# Tuning a minibinder against a bacterial DUF190 protein

The surface this minibinder covers, on a bacterial DUF190 domain-containing protein, is formed mainly by two helical stretches. A methionine and an isoleucine offer hydrophobic footing among asparagines, threonines and a serine, with charged side chains nearby.

Target sequence: MKEYTLYVGLNDKDTKNQKISTIEAYKMVENTLLNNDVEGATIYEGRGIYKHENGIKIRETTLIIKTIMFDEKAENKYIDNLKRVVSILKTTLNQESVAVQVKDINSNLW

Starting binder, 63 residues: MKRVSIKEAKRIAKSYLKNPDNYSHLYPSSMKQYKYFFAVFDKDDEILAAFYIDYKGRVYRLK

Predicted structure:
């Protein structure tokens, strides 16, 4: 089984400020996942901090999306679904990139 | 005031397809000022172009 984690920053890549409210961003992420056959995910909010070369610190709200692929036989379709999700969120949230982390996990449903 | 229908929005989204290897998909918009979002994808699910459609049927390009 694999866990996918998406890190979606909310600052606009061109203005370096957050243009969409966090509430609207949650709705956009939720709808994008569900509309692209990602059937389950946990979404939580983090605070990103970054330091520019000139020493100025920037803060950014980041939505962290964790989803688990249980069916190894459907892995290619699952990856394709996540690729569409990332492409859409990059576009609608005007992001340069979305960090994606993949972990091998041992998970069970109780 | 006449609001854009899903049938008209689907026609609009399809009108942006120029390459047979590409596809388009229409979604409800998550932004209050727009009724629909649509994108043209390549065969690798990367967005080539993306748009909002407002309630009057006007098209706004994102990408």
């Amino acid at each position: 089984m694999k866990e996918y984690t998406l890190y979606v920053g909310l600052n606009d890549k061109d203005t370096k400020n957050q243009k969409i409210s966090t509430i609207e961003a949650y709705k956009m992420v939720e709808n994008t996942l569900l509309n692209n056959d990602v059937e389950g995910a946990t979404i939580y909010e983090g605070r990103g901090i970054y330091k520019h070369e000139n020493g100025i610190k920037i803060r950014e709200t980041t939505l962290i999306i964790k989803t688990i692929m249980f069916d190894e036989k459907a892995e290619n379709k699952y990856i394709d679904n996540l690729k569409r999700v990332v492409s859409i969120l990059k576009t609608t949230l005007n992001q340069e990139s979305v960090a994606v982390q993949v972990k091998d996990i041992n998970s069970n449903l109780w | 005031m006449k609001r854009v229908s899903i049938k008209e929005a689907k026609r609009i989204a399809k009108s942006y397809l120029k390459n047979p290897d590409n596809y388009s998909h229409l979604y409800p918009s998550s932004m209050k000022q727009y009724k629909y979002f649509f994108a043209v994808f390549d065969k690798d699910d990367e967005i080539l172009a993306a748009f909002y459609i407002d309630y009057k049927g006007r098209v706004y390009r994102l990408k």

At the start, binder Tyr27, Phe37, Phe41 and Ile47 gather around target Ile88. Binder Ser30 and Met31 rest on target Met28, while binder Leu62 and Lys63 meet target Thr91. All structures here are predictions, and each verdict on binding is computed from the modelled interface, not measured. Each variant adds one mutation to the incumbent, the best binder so far, and is compared with it.

1. Ile47→Lys gives a much lower predicted affinity. The isoleucine sits in a binder loop against target Ser87 and Ile88, and with lysine the binder can no longer be placed reliably. A charge probably suits this partly hydrophobic spot poorly.

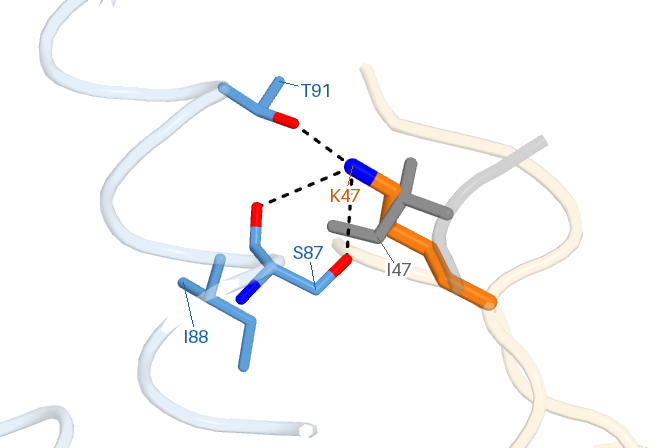
Ile47→Lys beside target Ser87, Ile88 and Thr91, with the old side chain gray, the new one orange and target residues blue. Only one of the repeated predictions is pictured each time, with dashes for its possible hydrogen bonds; only those that persist from model to model count as bonds in the text.

2. With Lys32→Met, predicted affinity is far lower. This loop lysine has no consistent contact with the target, yet exchanging it for an uncharged chain leaves the binding arrangement uncertain. The contacts do not explain why.

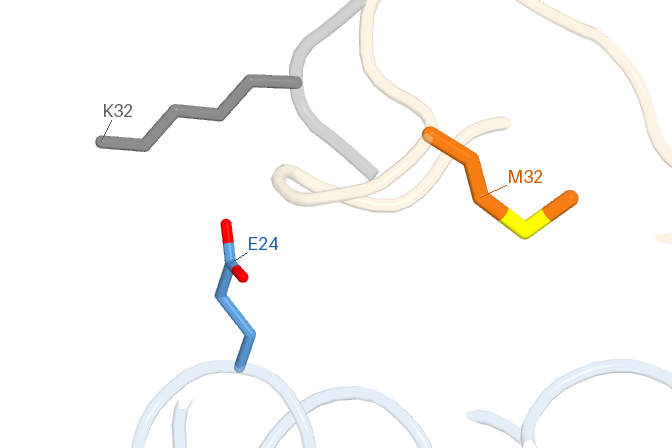
Lys32→Met near target Glu24, with the variant overlaid on the earlier design's pose.

3. Tyr52→Thr, in the binder's third strand, lowers predicted affinity sharply. The tyrosine only grazes target Met28 and Thr92, but without it no dependable complex emerges. Its large ring may support the binder's own interface residues in a way that a small threonine cannot.

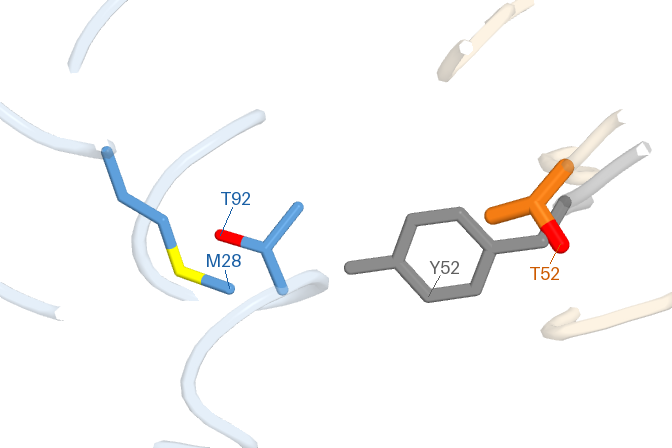
Tyr52→Thr with target Met28 and Thr92.

4. Lys32→Asp comes out much lower in predicted affinity, with no convincing placement on the target. The reversed charge could repel nearby target Glu24, but neutral methionine also fared badly, so losing the lysine may matter more.

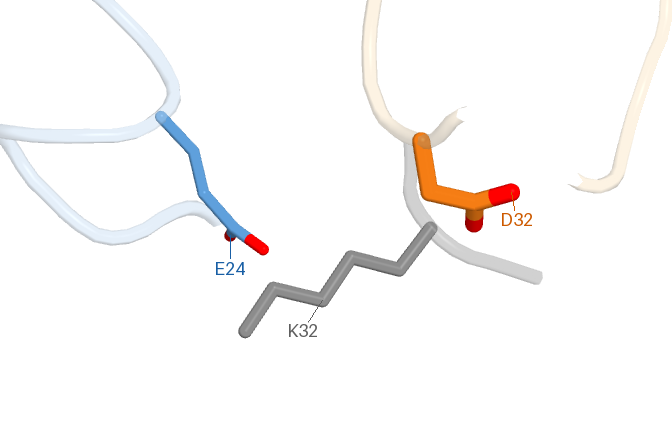
Lys32→Asp near target Glu24, with the variant superimposed on the earlier design's pose.

5. For Pro28→Leu, in the first strand, predicted affinity is lower. Proline brushes target Asn35, whereas leucine finds no regular partner and the binder shifts. Binder Met31, Gln33 and Tyr34 gain contacts with target Thr92, Ile20 and Met28, respectively. However, binder Ser30 loses target Met28 and its hydrogen bond to Asn31, and binder Ile47 leaves target Ile88. Proline's rigidity may help hold the original alignment.

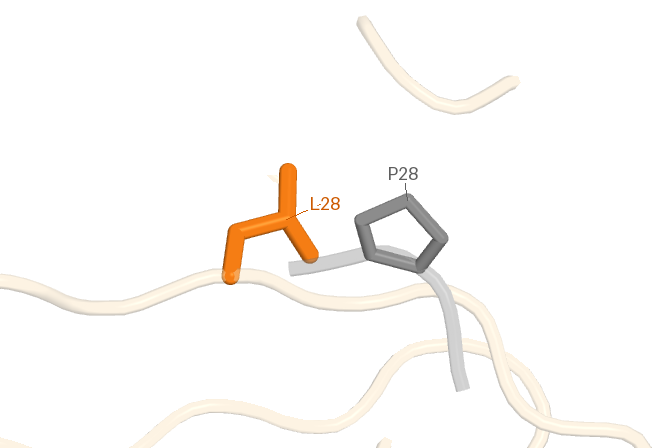
Pro28→Leu, with the old binder overlaid on the new pose and no target residue near enough to draw.

6. Lys32→Tyr lowers predicted affinity. The ring reaches target Glu24 and Lys27, but binder Ser30 lets go of target Met28, and binder Lys63 of target Thr91. Every replacement tried here removes a positive charge, which may be useful near target Glu24 even without steady contact.

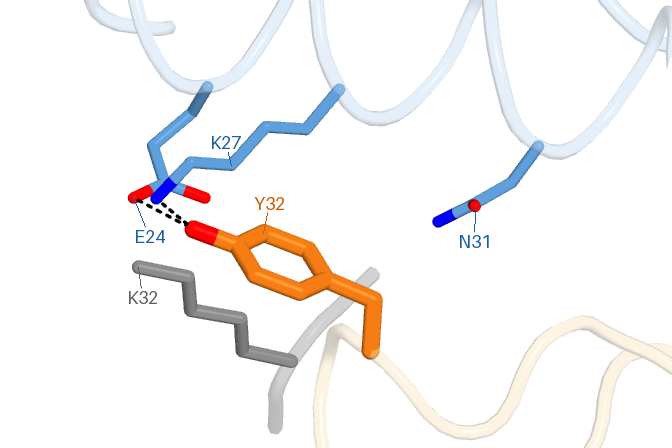
Lys32→Tyr with target Glu24, Lys27 and Asn31, the old binder overlaid on the new pose.

7. Met31→Leu yields a much higher predicted affinity, and this variant becomes the incumbent. The loop residue keeps its contact with target Met28 and adds Glu24. Elsewhere, binder Asp45 reaches target Lys83, and binder Ile47 gains a backbone hydrogen bond to target Ser87. Ile47 also picks up target Thr91, which binder Lys63 loses. Branched and less flexible than methionine, leucine may seat this loop in a way that helps the whole interface settle.

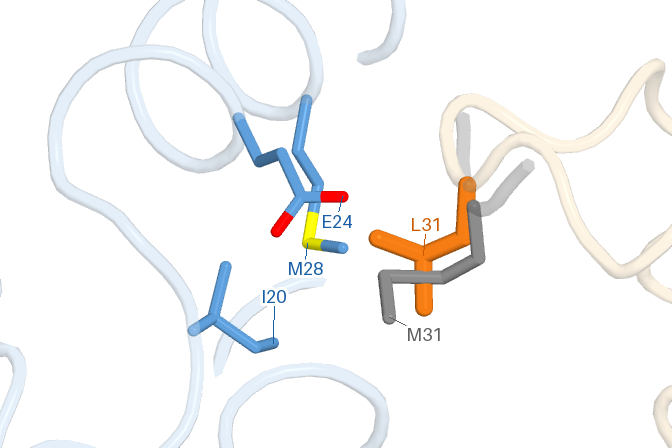
Met31→Leu among target Ile20, Glu24 and Met28.

8. Ile47→His, made with Leu31 in place, leaves predicted affinity far lower. Isoleucine lies against target Ser87, Ile88 and Thr91, while the histidine variant has no trustworthy bound structure. Together with the lysine result, this suggests that the site needs a nonpolar side chain.

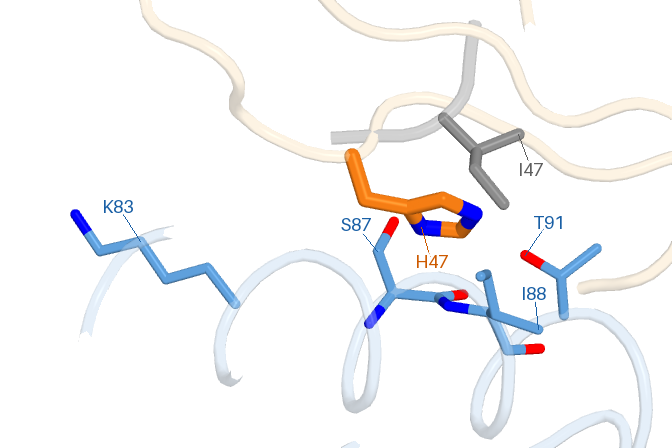
Ile47→His near target Ser87, Ile88 and Thr91, with the variant overlaid on the earlier design's pose.

9. After Asp45→His, predicted affinity is higher. The loop aspartate touches target Lys83 and Arg84 but sits close to another negative charge, target Asp80. Histidine packs against Asp80, hydrogen bonds to it and keeps Arg84. Relief of the repulsion probably outweighs what is lost: the Lys83 contact, a backbone hydrogen bond to target Ser87, and binder Leu31's contact with target Glu24. His45 joins Leu31 in the incumbent.

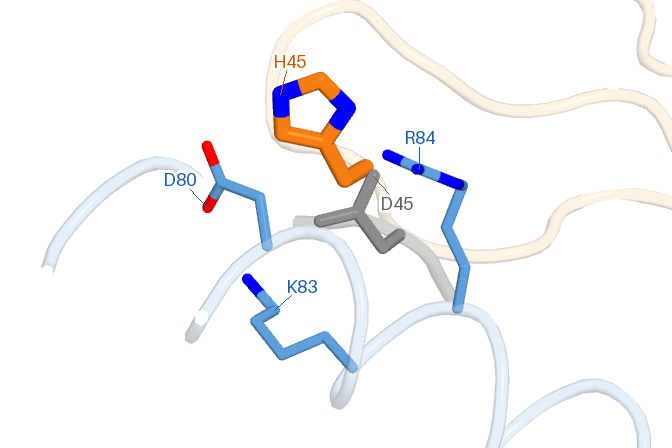
Asp45→His facing target Asp80, Lys83 and Arg84.

10. Tyr52→Phe results in lower predicted affinity. Phenylalanine settles against target Thr92, where tyrosine only skims Thr92 and Met28, so the contacts do not account for the drop. Threonine cost more in the starting design, which suggests that both the ring and its hydroxyl contribute.

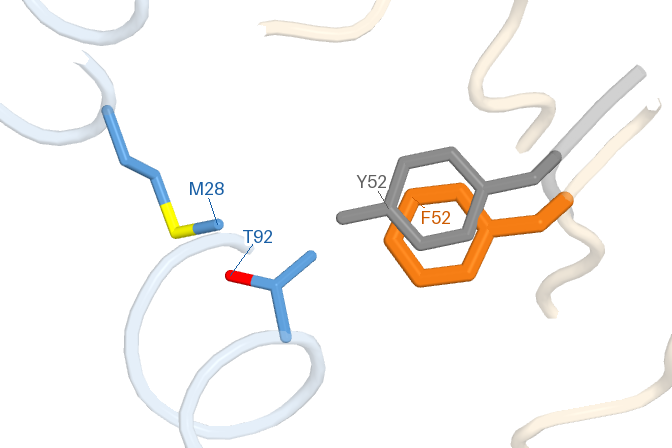
Tyr52→Phe beside target Met28 and Thr92.

11. Phe41→Gln, in the second strand, sends predicted affinity much lower. The ring presses against target Arg84 and Ile88, while glutamine hardly reaches those residues or Ser87. Binder Leu31 regains target Glu24, but that apparently cannot replace a broad nonpolar face on the helix.

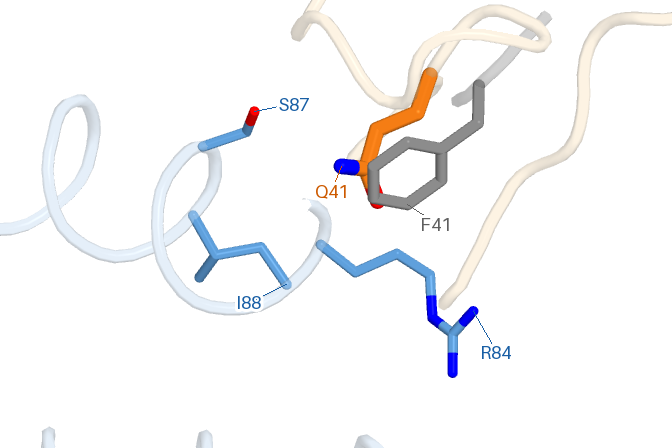
Phe41→Gln with target Arg84, Ser87 and Ile88.

12. The Tyr27→Phe variant has lower predicted affinity. In the incumbent, this first-strand tyrosine rests on target Asn35, and without its hydroxyl the ring contacts target Ile88 instead. Binder Glu46 gains a salt bridge to target Lys90, while binder Phe41 loses target Arg84. The hydroxyl may suit the polar asparagines on this side of the site.

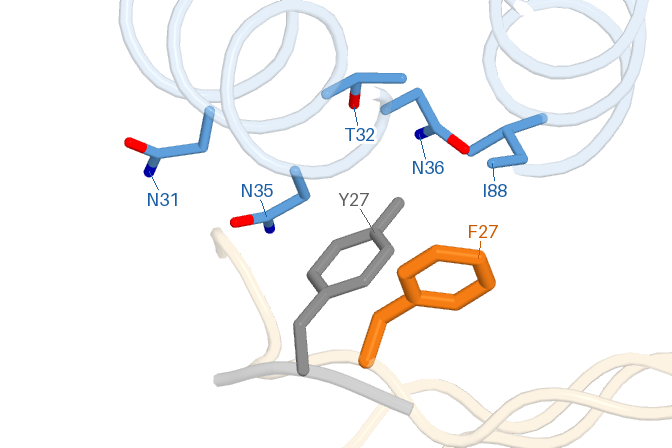
Tyr27→Phe near target Asn35, Asn36 and Ile88.

13. With Tyr27→Leu, predicted affinity is far lower. Leucine makes only glancing contact with target Asn35, Asn36 and Ile88. Binder His25 meets target Arg84 and binder Glu46 again pairs with target Lys90, without making up the loss. Since phenylalanine costs less, the reach of an aromatic ring seems to matter.

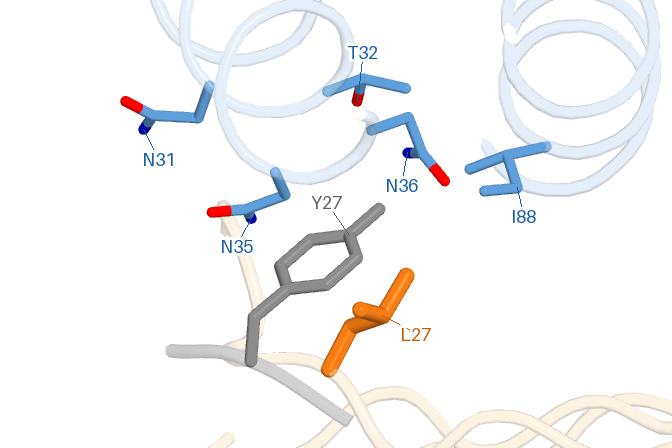
Tyr27→Leu near target Asn35, Asn36 and Ile88.

14. His45→Tyr lowers predicted affinity. Tyrosine keeps the hydrogen bond to target Asp80 and the packing on Asp80 and Arg84, adding target Lys83 and a backbone hydrogen bond to Ser87. Binder Leu31 also regains target Glu24. However, binder Phe41 loses target Arg84, so the larger ring may disturb its neighbor's packing.

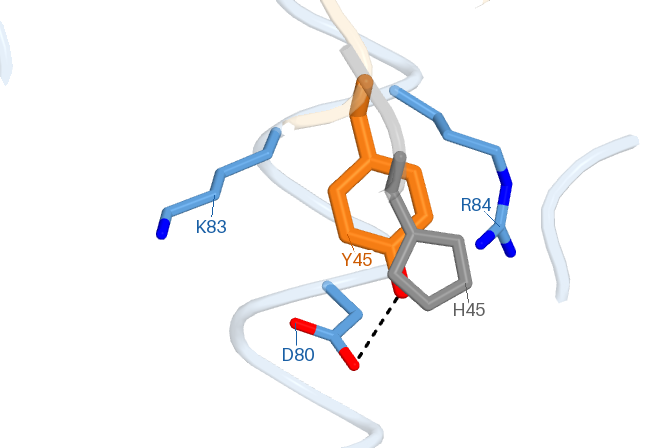
His45→Tyr facing target Asp80, Lys83 and Arg84.

15. Glu46→Trp brings a much lower predicted affinity. The loop glutamate has no lasting target contact in the incumbent, and tryptophan merely brushes target Ser87, while binder Phe41 again loses target Arg84. The bulky ring may distort the loop carrying binder His45 and Ile47, though the contacts hardly explain so large a drop.

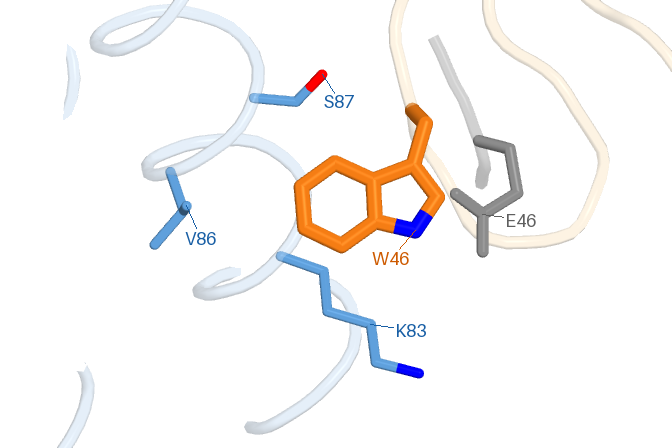
Glu46→Trp near target Lys83, Val86 and Ser87.

16. His45→Leu leaves predicted affinity about the same, and the incumbent keeps histidine. Leucine gives up the hydrogen bond to target Asp80 but packs against Asp80, Lys83 and Arg84, with a backbone hydrogen bond to target Ser87. This supports the idea that the earlier gain came more from removing aspartate's charge than from histidine's hydrogen bond.

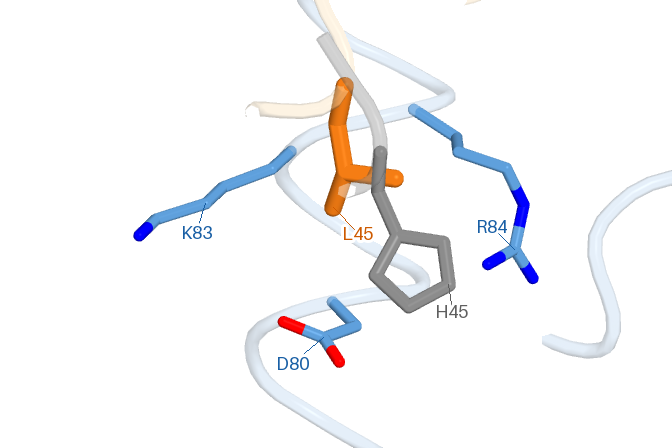
His45→Leu facing target Asp80, Lys83 and Arg84.

The best design overall carries Met31→Leu and Asp45→His. Its predicted affinity is much higher than that of the starting binder, and its interface is modelled with confidence.

Final binder: MKRVSIKEAKRIAKSYLKNPDNYSHLYPSSLKQYKYFFAVFDKDHEILAAFYIDYKGRVYRLK

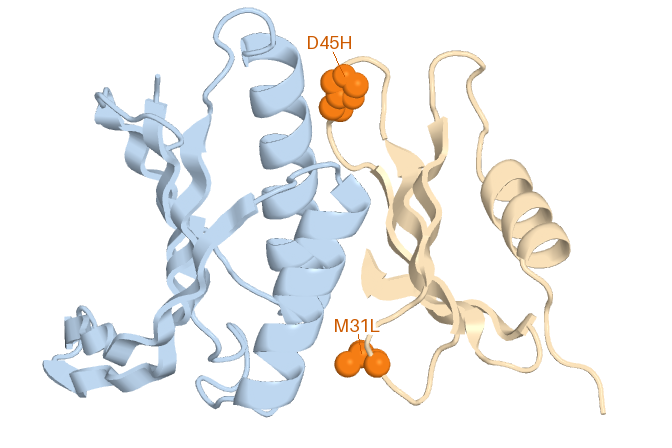
The final complex, with the target pale blue, the binder pale orange, and the side chains from Met31→Leu and Asp45→His as orange spheres.

For this target, the predictions favor a hydrophobic center over Ile88, Thr91 and Thr92, supplied by binder Phe37, Phe41, Ile47 and Leu62. Positions 41 and 47 do poorly with the polar or charged replacements tried, while 37 and 62 are untested. Against target Met28, leucine is favored over methionine at binder position 31. Beside target Asn35, binder position 27 does best with tyrosine, hydroxyl included. Facing target Asp80, binder position 45 is better served by a medium-sized histidine or leucine than by an acidic aspartate or a bulky tyrosine.

The predictions also favor keeping binder Pro28, Lys32, Glu46 and Tyr52, although they touch the target little or not at all. Avoid treating such positions as free space for extra contacts, since a side chain that reaches new target residues can still lower predicted affinity.